User: Which surface of the urease accessory protein UreE from Psychrobacter does this nanobody cover?

Target: MKIYTQRLDKSDLNAVQQALIDSHKKAKNFLYLDFDTRQRSRFKAETQHQEAVGVDLPRTETIKNGSVLADNQGNLIQIMAAKQALIEVTADNSFDLMKGAYHLGNRHVPLMITPKALYFEPDHVLEAMLNQLRLRTQAVQAPFEPETGAYKGNHGGHSHGHDHSHRHGHSHD

Starting nanobody: QVQLVETGGGLVQPGGSLRLSCTASGFTYSSDVMTWYRQAPGKQRELVAVIVISENETNYTDSVRGRFTISRDNTKNMVYLQMNSLKPEDTAVYYCNVRDSNSWGQGTQVTVSS

In silico complex, binder last:
Amino acid sequence: MKIYTQRLDKSDLNAVQQALIDSHKKAKNFLYLDFDTRQRSRFKAETQHQEAVGVDLPRTETIKNGSVLADNQGNLIQIMAAKQALIEVTADNSFDLMKGAYHLGNRHVPLMITPKALYFEPDHVLEAMLNQLRLRTQAVQAPFEPETGAYKGNHGGHSHGHDHSHRHGHSHD
Amino acid sequence: QVQLVETGGGLVQPGGSLRLSCTASGFTYSSDVMTWYRQAPGKQRELVAVIVISENETNYTDSVRGRFTISRDNTKNMVYLQMNSLKPEDTAVYYCNVRDSNSWGQGTQVTVSS
């Protein structure tokens, strides 16, 4: 079983590594992971050929859609967001959709935002709240890439941005 | 269960040629991507060449582009690396691999005398 222990930035790939990744992209040969799995640093998964792989990253690393992982023998794999169950939120106008985003954000819901819809992981209480606000909800299957904060609180320790509730130090921006 | 056997290495003078062969067996499914790696003394194993069979495409690391050619035999499940204009810096153990393989062969030694 291959165990992937390192995440590579795109700038870290040399020319032939990039060529191998490009060949994988053309063949659509990816490791598909849902959002919850991508938040973990240690897990097992299966390729589309039902071969077991391991992931064991430092807890400081984050797996995103398109991330490239390496093992200790020069093997590379690319991660893509799997389709997963989501709730799609729509409204007759953008102002109502903004209210939905505010209420979901106030509850710290991981939220994917597009010009015409919001998406979040299924939750009956949140769906009921949105329906009371006259927003439409529908179950869908889609890749999930929720919004990230303006700053993560671990850029060289005590970084911050426009996180109004948790200012703990200086930001260089 | 994938078994890889590399052959065709040897001692050659600068400017010479060698043809490496790789036999791959024990597949549980058809492999679409076959590769050559090399490992020089004291260095990490590096990817040298790739062939994507379904796209009929090849790619190479810059140091070998124009000198090395990867190819395969559709009927024998074999992959080749034709190495021309060899240089001392090409001295290494050469390994073939297939995508999703969990194992390596013993490799074949290529030595280019200066």

Expert: It covers a helical stretch of the target from Ala15 to Ala27, along with nearby strands and loops. Numbering is sequential along each chain rather than by an antibody scheme. All structures and effects described here come from computational prediction, not measurement.

User: Each trial builds on the best design so far, the parent sequence. True or false: N59R+S101G makes the nanobody a weaker binder.

Expert: True, it is predicted to become weaker. In the parent sequence, CDR2 Asn59 rests against target Ala19, and CDR3 Ser101 makes a backbone hydrogen bond to target Lys2. The variant has no reliable placement, so its contacts are unknown and neither swap can be blamed alone.

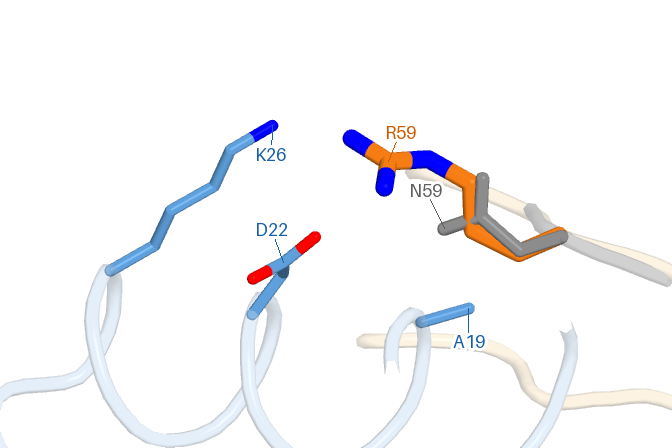
N59R laid onto the parent's pose near target Ala19, Asp22 and Lys26, with the old side chain gray, the new one orange and target residues blue. The close-ups each come from a single predicted structure, whose polar contacts are dashed; some don't hold up in repeat predictions, and the text doesn't count them.

User: Does E55K leave binding intact?

Expert: No, it impairs predicted binding. CDR2 Glu55 just reaches target Lys26, and the lysine variant finds no convincing pose. Putting a positive charge beside another probably turns attraction into repulsion.

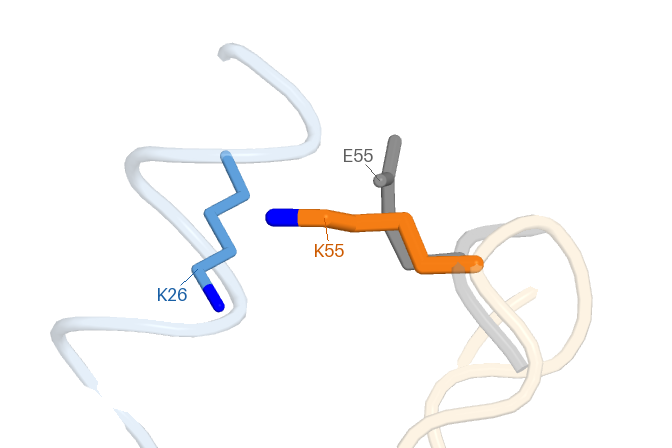
E55K laid onto the parent's pose beside target Lys26.

User: Statement: D32L+V52K would impair recognition of the target. True?

Expert: True, modelled recognition is impaired. CDR1 Asp32 grazes target Ala27, and CDR2 Val52 grazes target Ser23. The variant cannot be placed with confidence. Losing a polar group or crowding the helix with a long lysine could each be responsible.

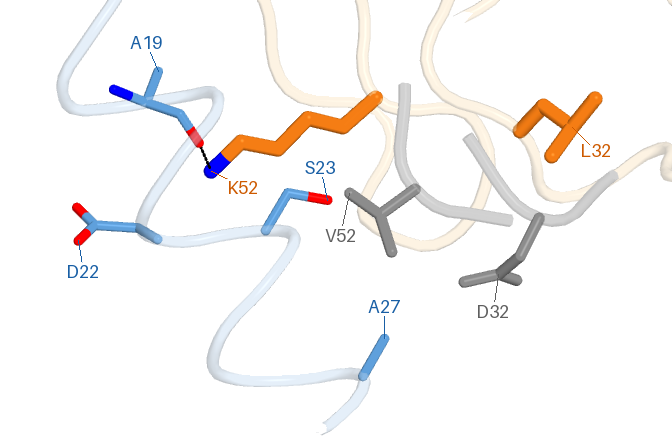
D32L+V52K with target Ala19, Asp22, Ser23 and Ala27.

User: Indicate whether R99I raises, lowers, or preserves binding.

Expert: It is predicted to preserve it. CDR3 Arg99 only brushes target Ala27 and Asn29, whereas isoleucine packs against target His24. Binder Val33 also settles against target Ser23, and binder Asp100 gains a hydrogen bond to target Asn29. These additions bring no clear benefit, and the swap is not kept.

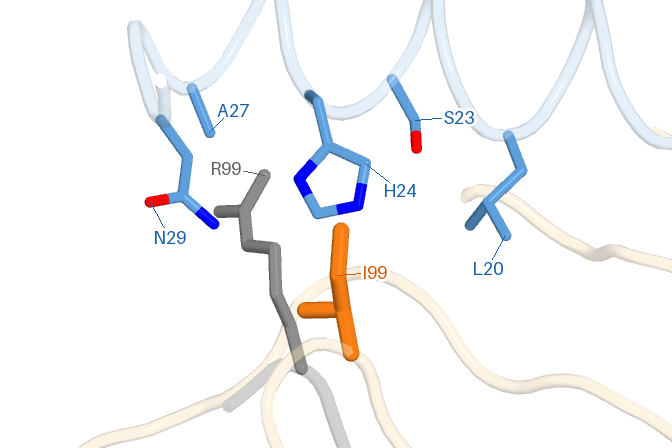
R99I with target Leu20, Ser23, His24, Ala27 and Asn29.

User: Claim: D32M+N102Y and the parent sequence bind about equally. True or false?

Expert: False; the variant is expected to bind worse. Binder Asp32 lightly touches target Ala27, as CDR3 Asn102 does target Met1 and Lys2. With both enlarged, no dependable pose emerges, and those faint contacts do not explain why.

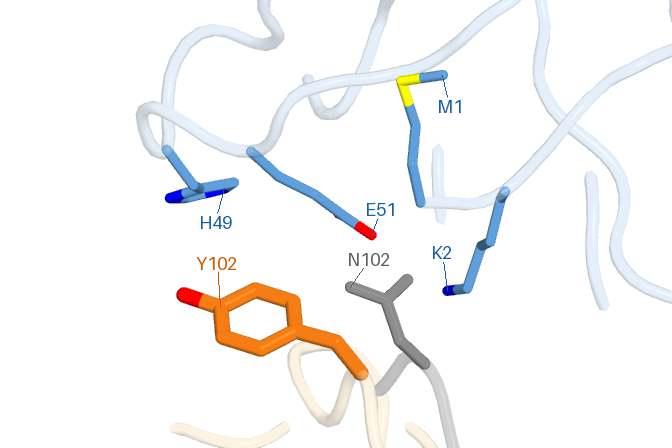
N102Y with target Met1, Lys2, His49 and Glu51.

User: Can I order N59F+R99A without worrying about losing binding?

Expert: No, predicted binding drops. The swaps replace binder Asn59, against target Ala19, and binder Arg99, near target Ala27 and Asn29, leaving the pose uncertain. Phenylalanine, like arginine earlier, may be too bulky at position 59, though neither appears alone.

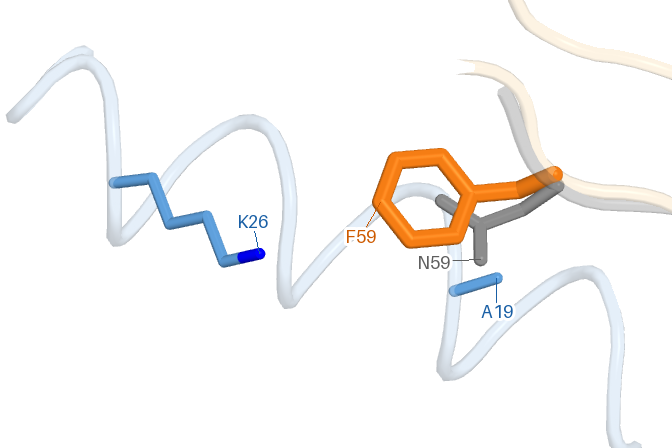
N59F laid onto the parent's pose near target Ala19 and Lys26.

User: True or false: N102G makes the nanobody a weaker binder.

Expert: False; its computed binding barely shifts. Binder Asn102 skims target Met1 and Lys2, and glycine still skims Lys2, suggesting that the asparagine side chain contributes little. The starting design remains the parent sequence.

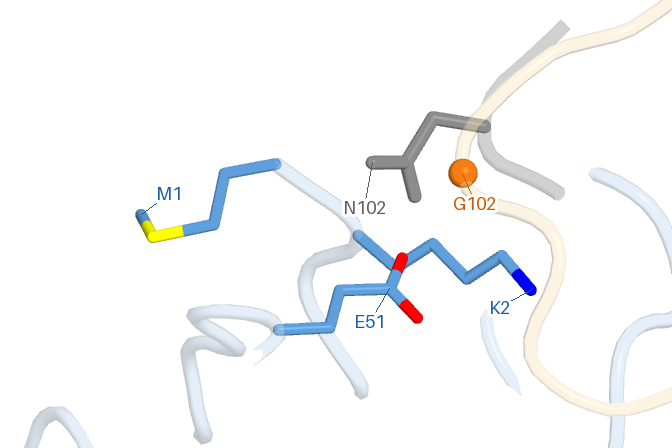
N102G with target Met1, Lys2 and Glu51.

User: Does R99P+D100L leave binding intact?

Expert: Yes, and it improves predicted binding, so this becomes the parent sequence. Binder Arg99 and Asp100 make only glancing contacts, the latter with target Lys2, Asn29 and Glu51. Now Pro99 lies against target Leu20 and His24, and Leu100 against target His24, Asn29 and Ile77. Nonpolar side chains plausibly suit this partly hydrophobic patch better than charged ones, but the credit belongs to the pair.

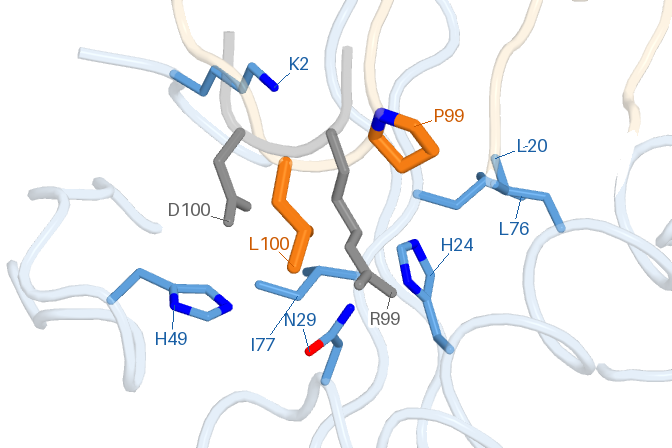
R99P+D100L with target Leu20, His24, Asn29 and Ile77.

User: Statement: N97Y would impair recognition of the target. True?

Expert: True, predicted recognition is severely impaired. Asn97, at the base of CDR3, sits just within reach of target Asn75. The tyrosine variant has no trustworthy pose, perhaps because there is no room for a ring.

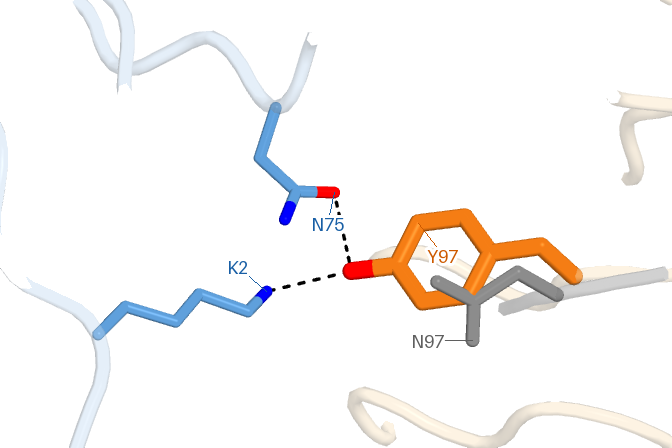
N97Y with target Lys2 and Asn75.

User: Indicate whether V50T raises, lowers, or preserves binding.

Expert: It lowers modelled binding sharply. CDR2 Val50 presses against target Leu20, while the variant cannot be reliably positioned. Threonine has nearly the shape of valine, so the likely cost is a hydroxyl group at a hydrophobic contact, where it would give up water without finding a partner.

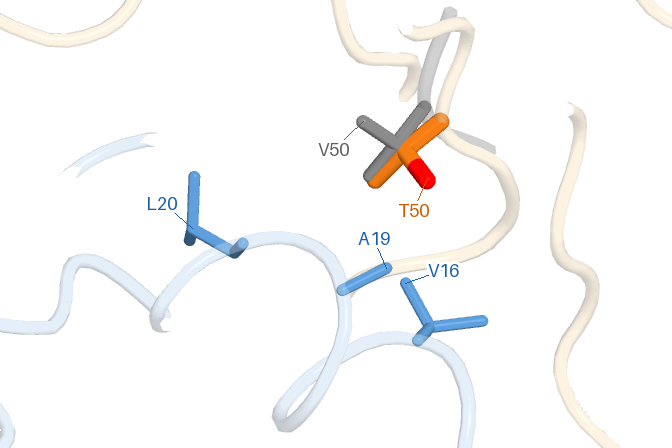
V50T with target Val16, Ala19 and Leu20.

User: Claim: Y29T+L100D and the parent sequence bind about equally. True or false?

Expert: True, about equally in the prediction, and the parent sequence stays. CDR1 Tyr29 grazes target Glu51, while threonine makes no consistent contact. At binder position 100, aspartate trades leucine's packing for a hydrogen bond to target Asn29, close to the like charge of target Glu51. Leu100 therefore seems replaceable, although the two swaps could offset each other.

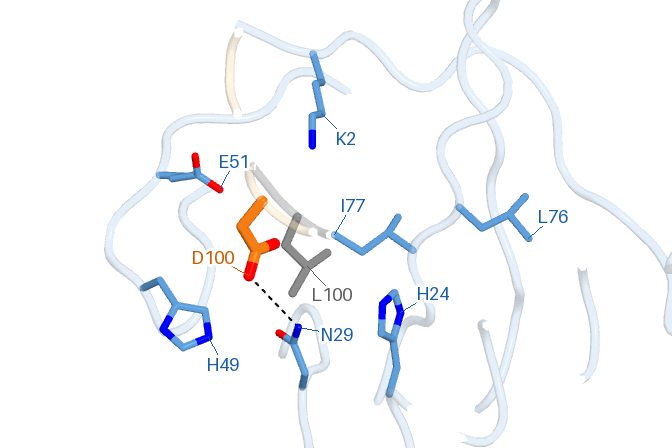
L100D with target His24, Asn29, Glu51 and Ile77.

User: Can I order V50A+E57I without worrying about losing binding?

Expert: No, binding is expected to fall steeply. Binder Val50 meets target Leu20, and CDR2 Glu57 forms a salt bridge with target Lys26. The variant has no settled pose. Alanine offers less hydrophobic surface and isoleucine cannot pair with a charge, so either swap could contribute.

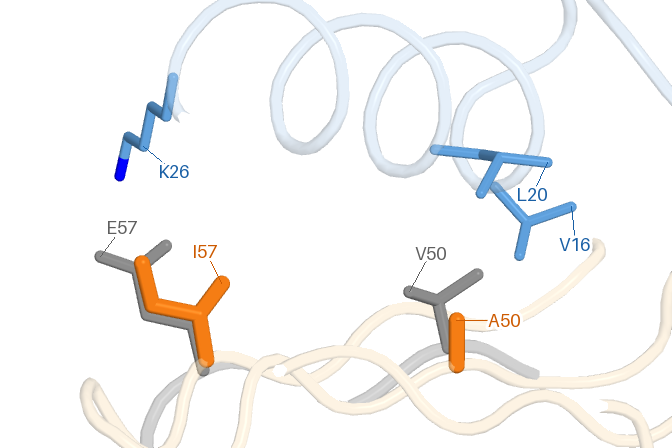
V50A+E57I laid onto the parent's pose near target Val16, Leu20 and Lys26.

User: True or false: N59R+L100G makes the nanobody a weaker binder.

Expert: True, it is predicted to become much weaker. The parent sequence sets Asn59 against target Ala19 and Leu100 against target His24, Asn29 and Ile77; the variant's placement is unresolved. Glycine may loosen CDR3, and a large residue at binder position 59 again accompanies a loss.

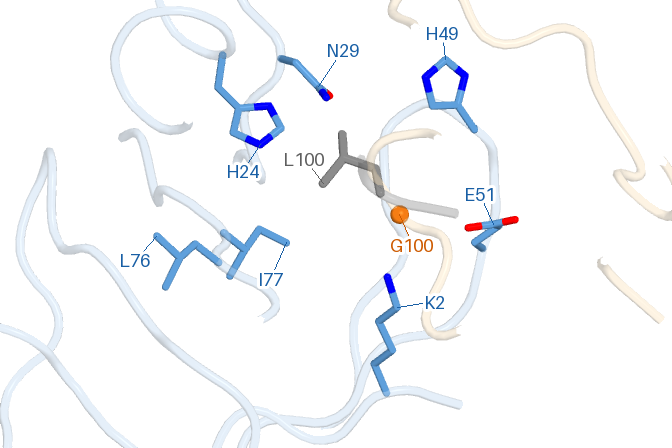
L100G with target His24, Asn29 and Ile77.

User: Does Y29S+V33A leave binding intact?

Expert: Yes, and computed binding improves, so both swaps join the parent sequence. Where binder Tyr29 only brushes target Glu51, serine nestles against target His49. Binder Val33 packs against target Ser23, whereas alanine just skims Ser23 and Leu20.

Next door, binder Asp32 gains hydrogen bonds to target Ser23 and the backbone of target His24, although binder Glu57 loses its salt bridge to target Lys26. The smaller side chains may let CDR1 sit closer to the helix.

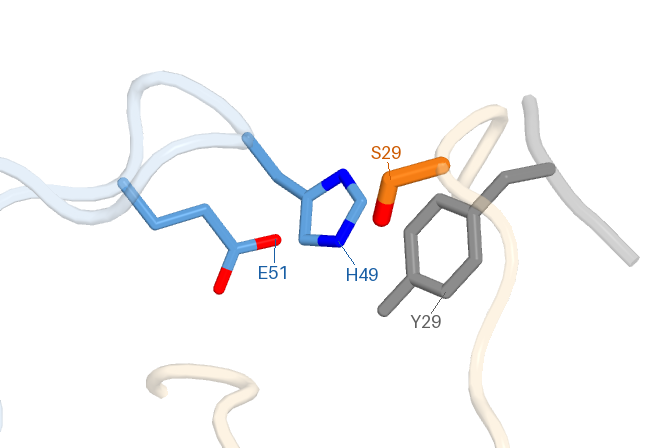
Y29S with target His49 and Glu51.

User: Statement: N102R would impair recognition of the target. True?

Expert: Not true; recognition is predicted to improve, and the swap is carried forward. Binder Asn102 has only passing contact with target Met1, Lys2, Glu51 and Ala52. Arginine hydrogen-bonds to the backbone of target His49 and lies against Glu51, where its reach and positive charge probably help. CDR3 also rearranges its contacts: Leu100 exchanges target His24 and Ile77 for His49, and Pro99 stops packing against target Leu20.

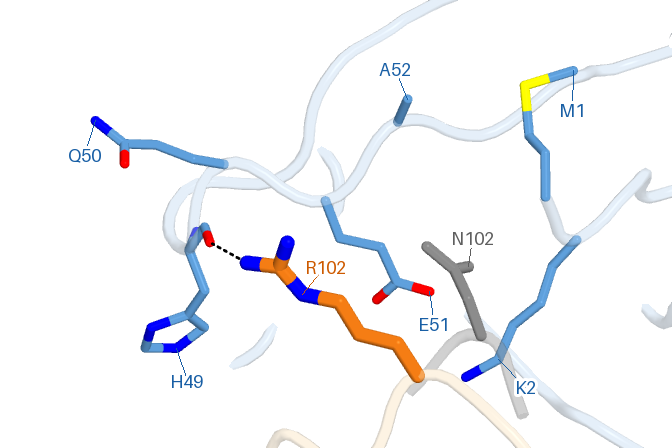
N102R with target Lys2, His49, Gln50 and Glu51.

User: Indicate whether A33V+R102S raises, lowers, or preserves binding.

Expert: It greatly lowers predicted binding. In this parent sequence, Ala33 makes a backbone hydrogen bond to target Ser23, which valine replaces with packing. Binder Ser102 merely grazes target Lys2 and Glu51, without arginine's bond to target His49. Binder Asp32 also loses its hydrogen bonds to target Ser23 and His24, and its packing against His24, as though valine props CDR1 away from the helix.

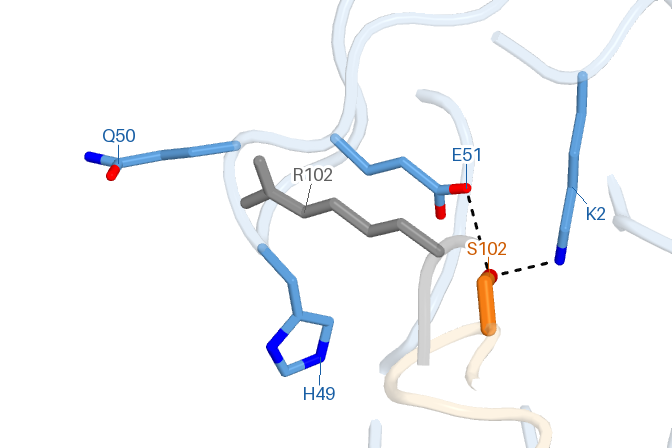
R102S with target Lys2, His49, Gln50 and Glu51.

User: Claim: R102S alone and the parent sequence bind about equally. True or false?

Expert: False; the variant is modelled to bind worse and is not kept. Serine makes backbone hydrogen bonds to target Lys2 and Glu51 in place of arginine's bond to target His49 and packing against Glu51. Binder Pro99 regains target Leu20, but binder Leu100 loses target His49. The drop is smaller than with A33V+R102S, suggesting that Val33 carries its own cost, at least alongside Ser102.

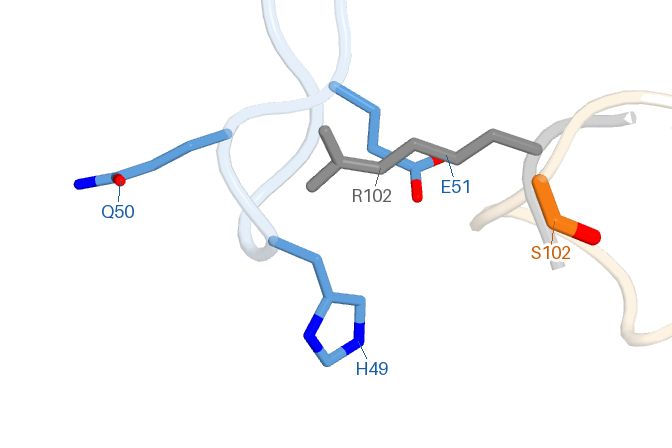
R102S with target His49, Gln50 and Glu51.

User: Which design is best overall?

Expert: The one carrying Y29S+V33A+R99P+D100L+N102R, which has a confidently modelled interface and is predicted to bind far better than the start.

Final nanobody: QVQLVETGGGLVQPGGSLRLSCTASGFTSSSDAMTWYRQAPGKQRELVAVIVISENETNYTDSVRGRFTISRDNTKNMVYLQMNSLKPEDTAVYYCNVPLSRSWGQGTQVTVSS

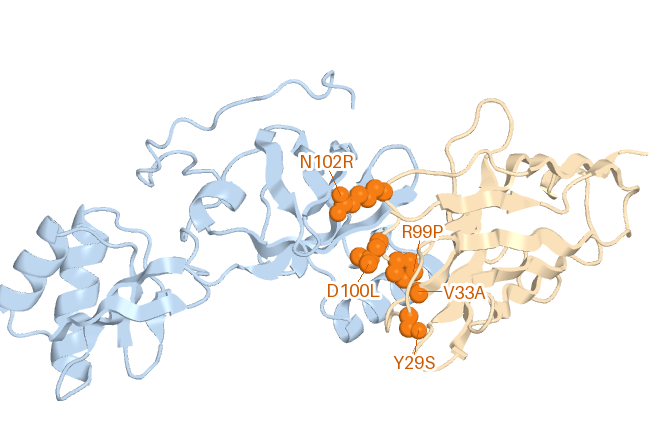
The whole final complex, with the target pale blue, the binder pale orange and side chains that differ from the start as orange spheres.

User: What does this target want from a binder?

Expert: The predictions favor largely nonpolar cover over target Val16 and Leu20, supplied by binder Leu47 and Val50 and flanked by Thr35 and Asn59. Further along the helix, they favor a small Ala33 beside Asp32, which hydrogen-bonds to target Ser23, His24 and Asn29. Binder Val52 rests against target Ser23, and acidic Glu55 pairs with target Lys26.

In CDR3, they favor a long, positive Arg102 reaching target His49 and Glu51, along with the pair Pro99 and Leu100, though the leucine appears negotiable. The unchanged framework completes the interface, with Tyr37 bonding to the backbone of target Gly74, and Arg45 and Trp104 to target Gln73.

The clearest predicted liabilities in the binder are a polar side chain at 50, a positive charge at 55, a bulky ring at 97 and shortening Arg102. Large residues at 59 and hydrophobic replacements for Asp32 also look unfavorable, but that evidence comes only from paired swaps.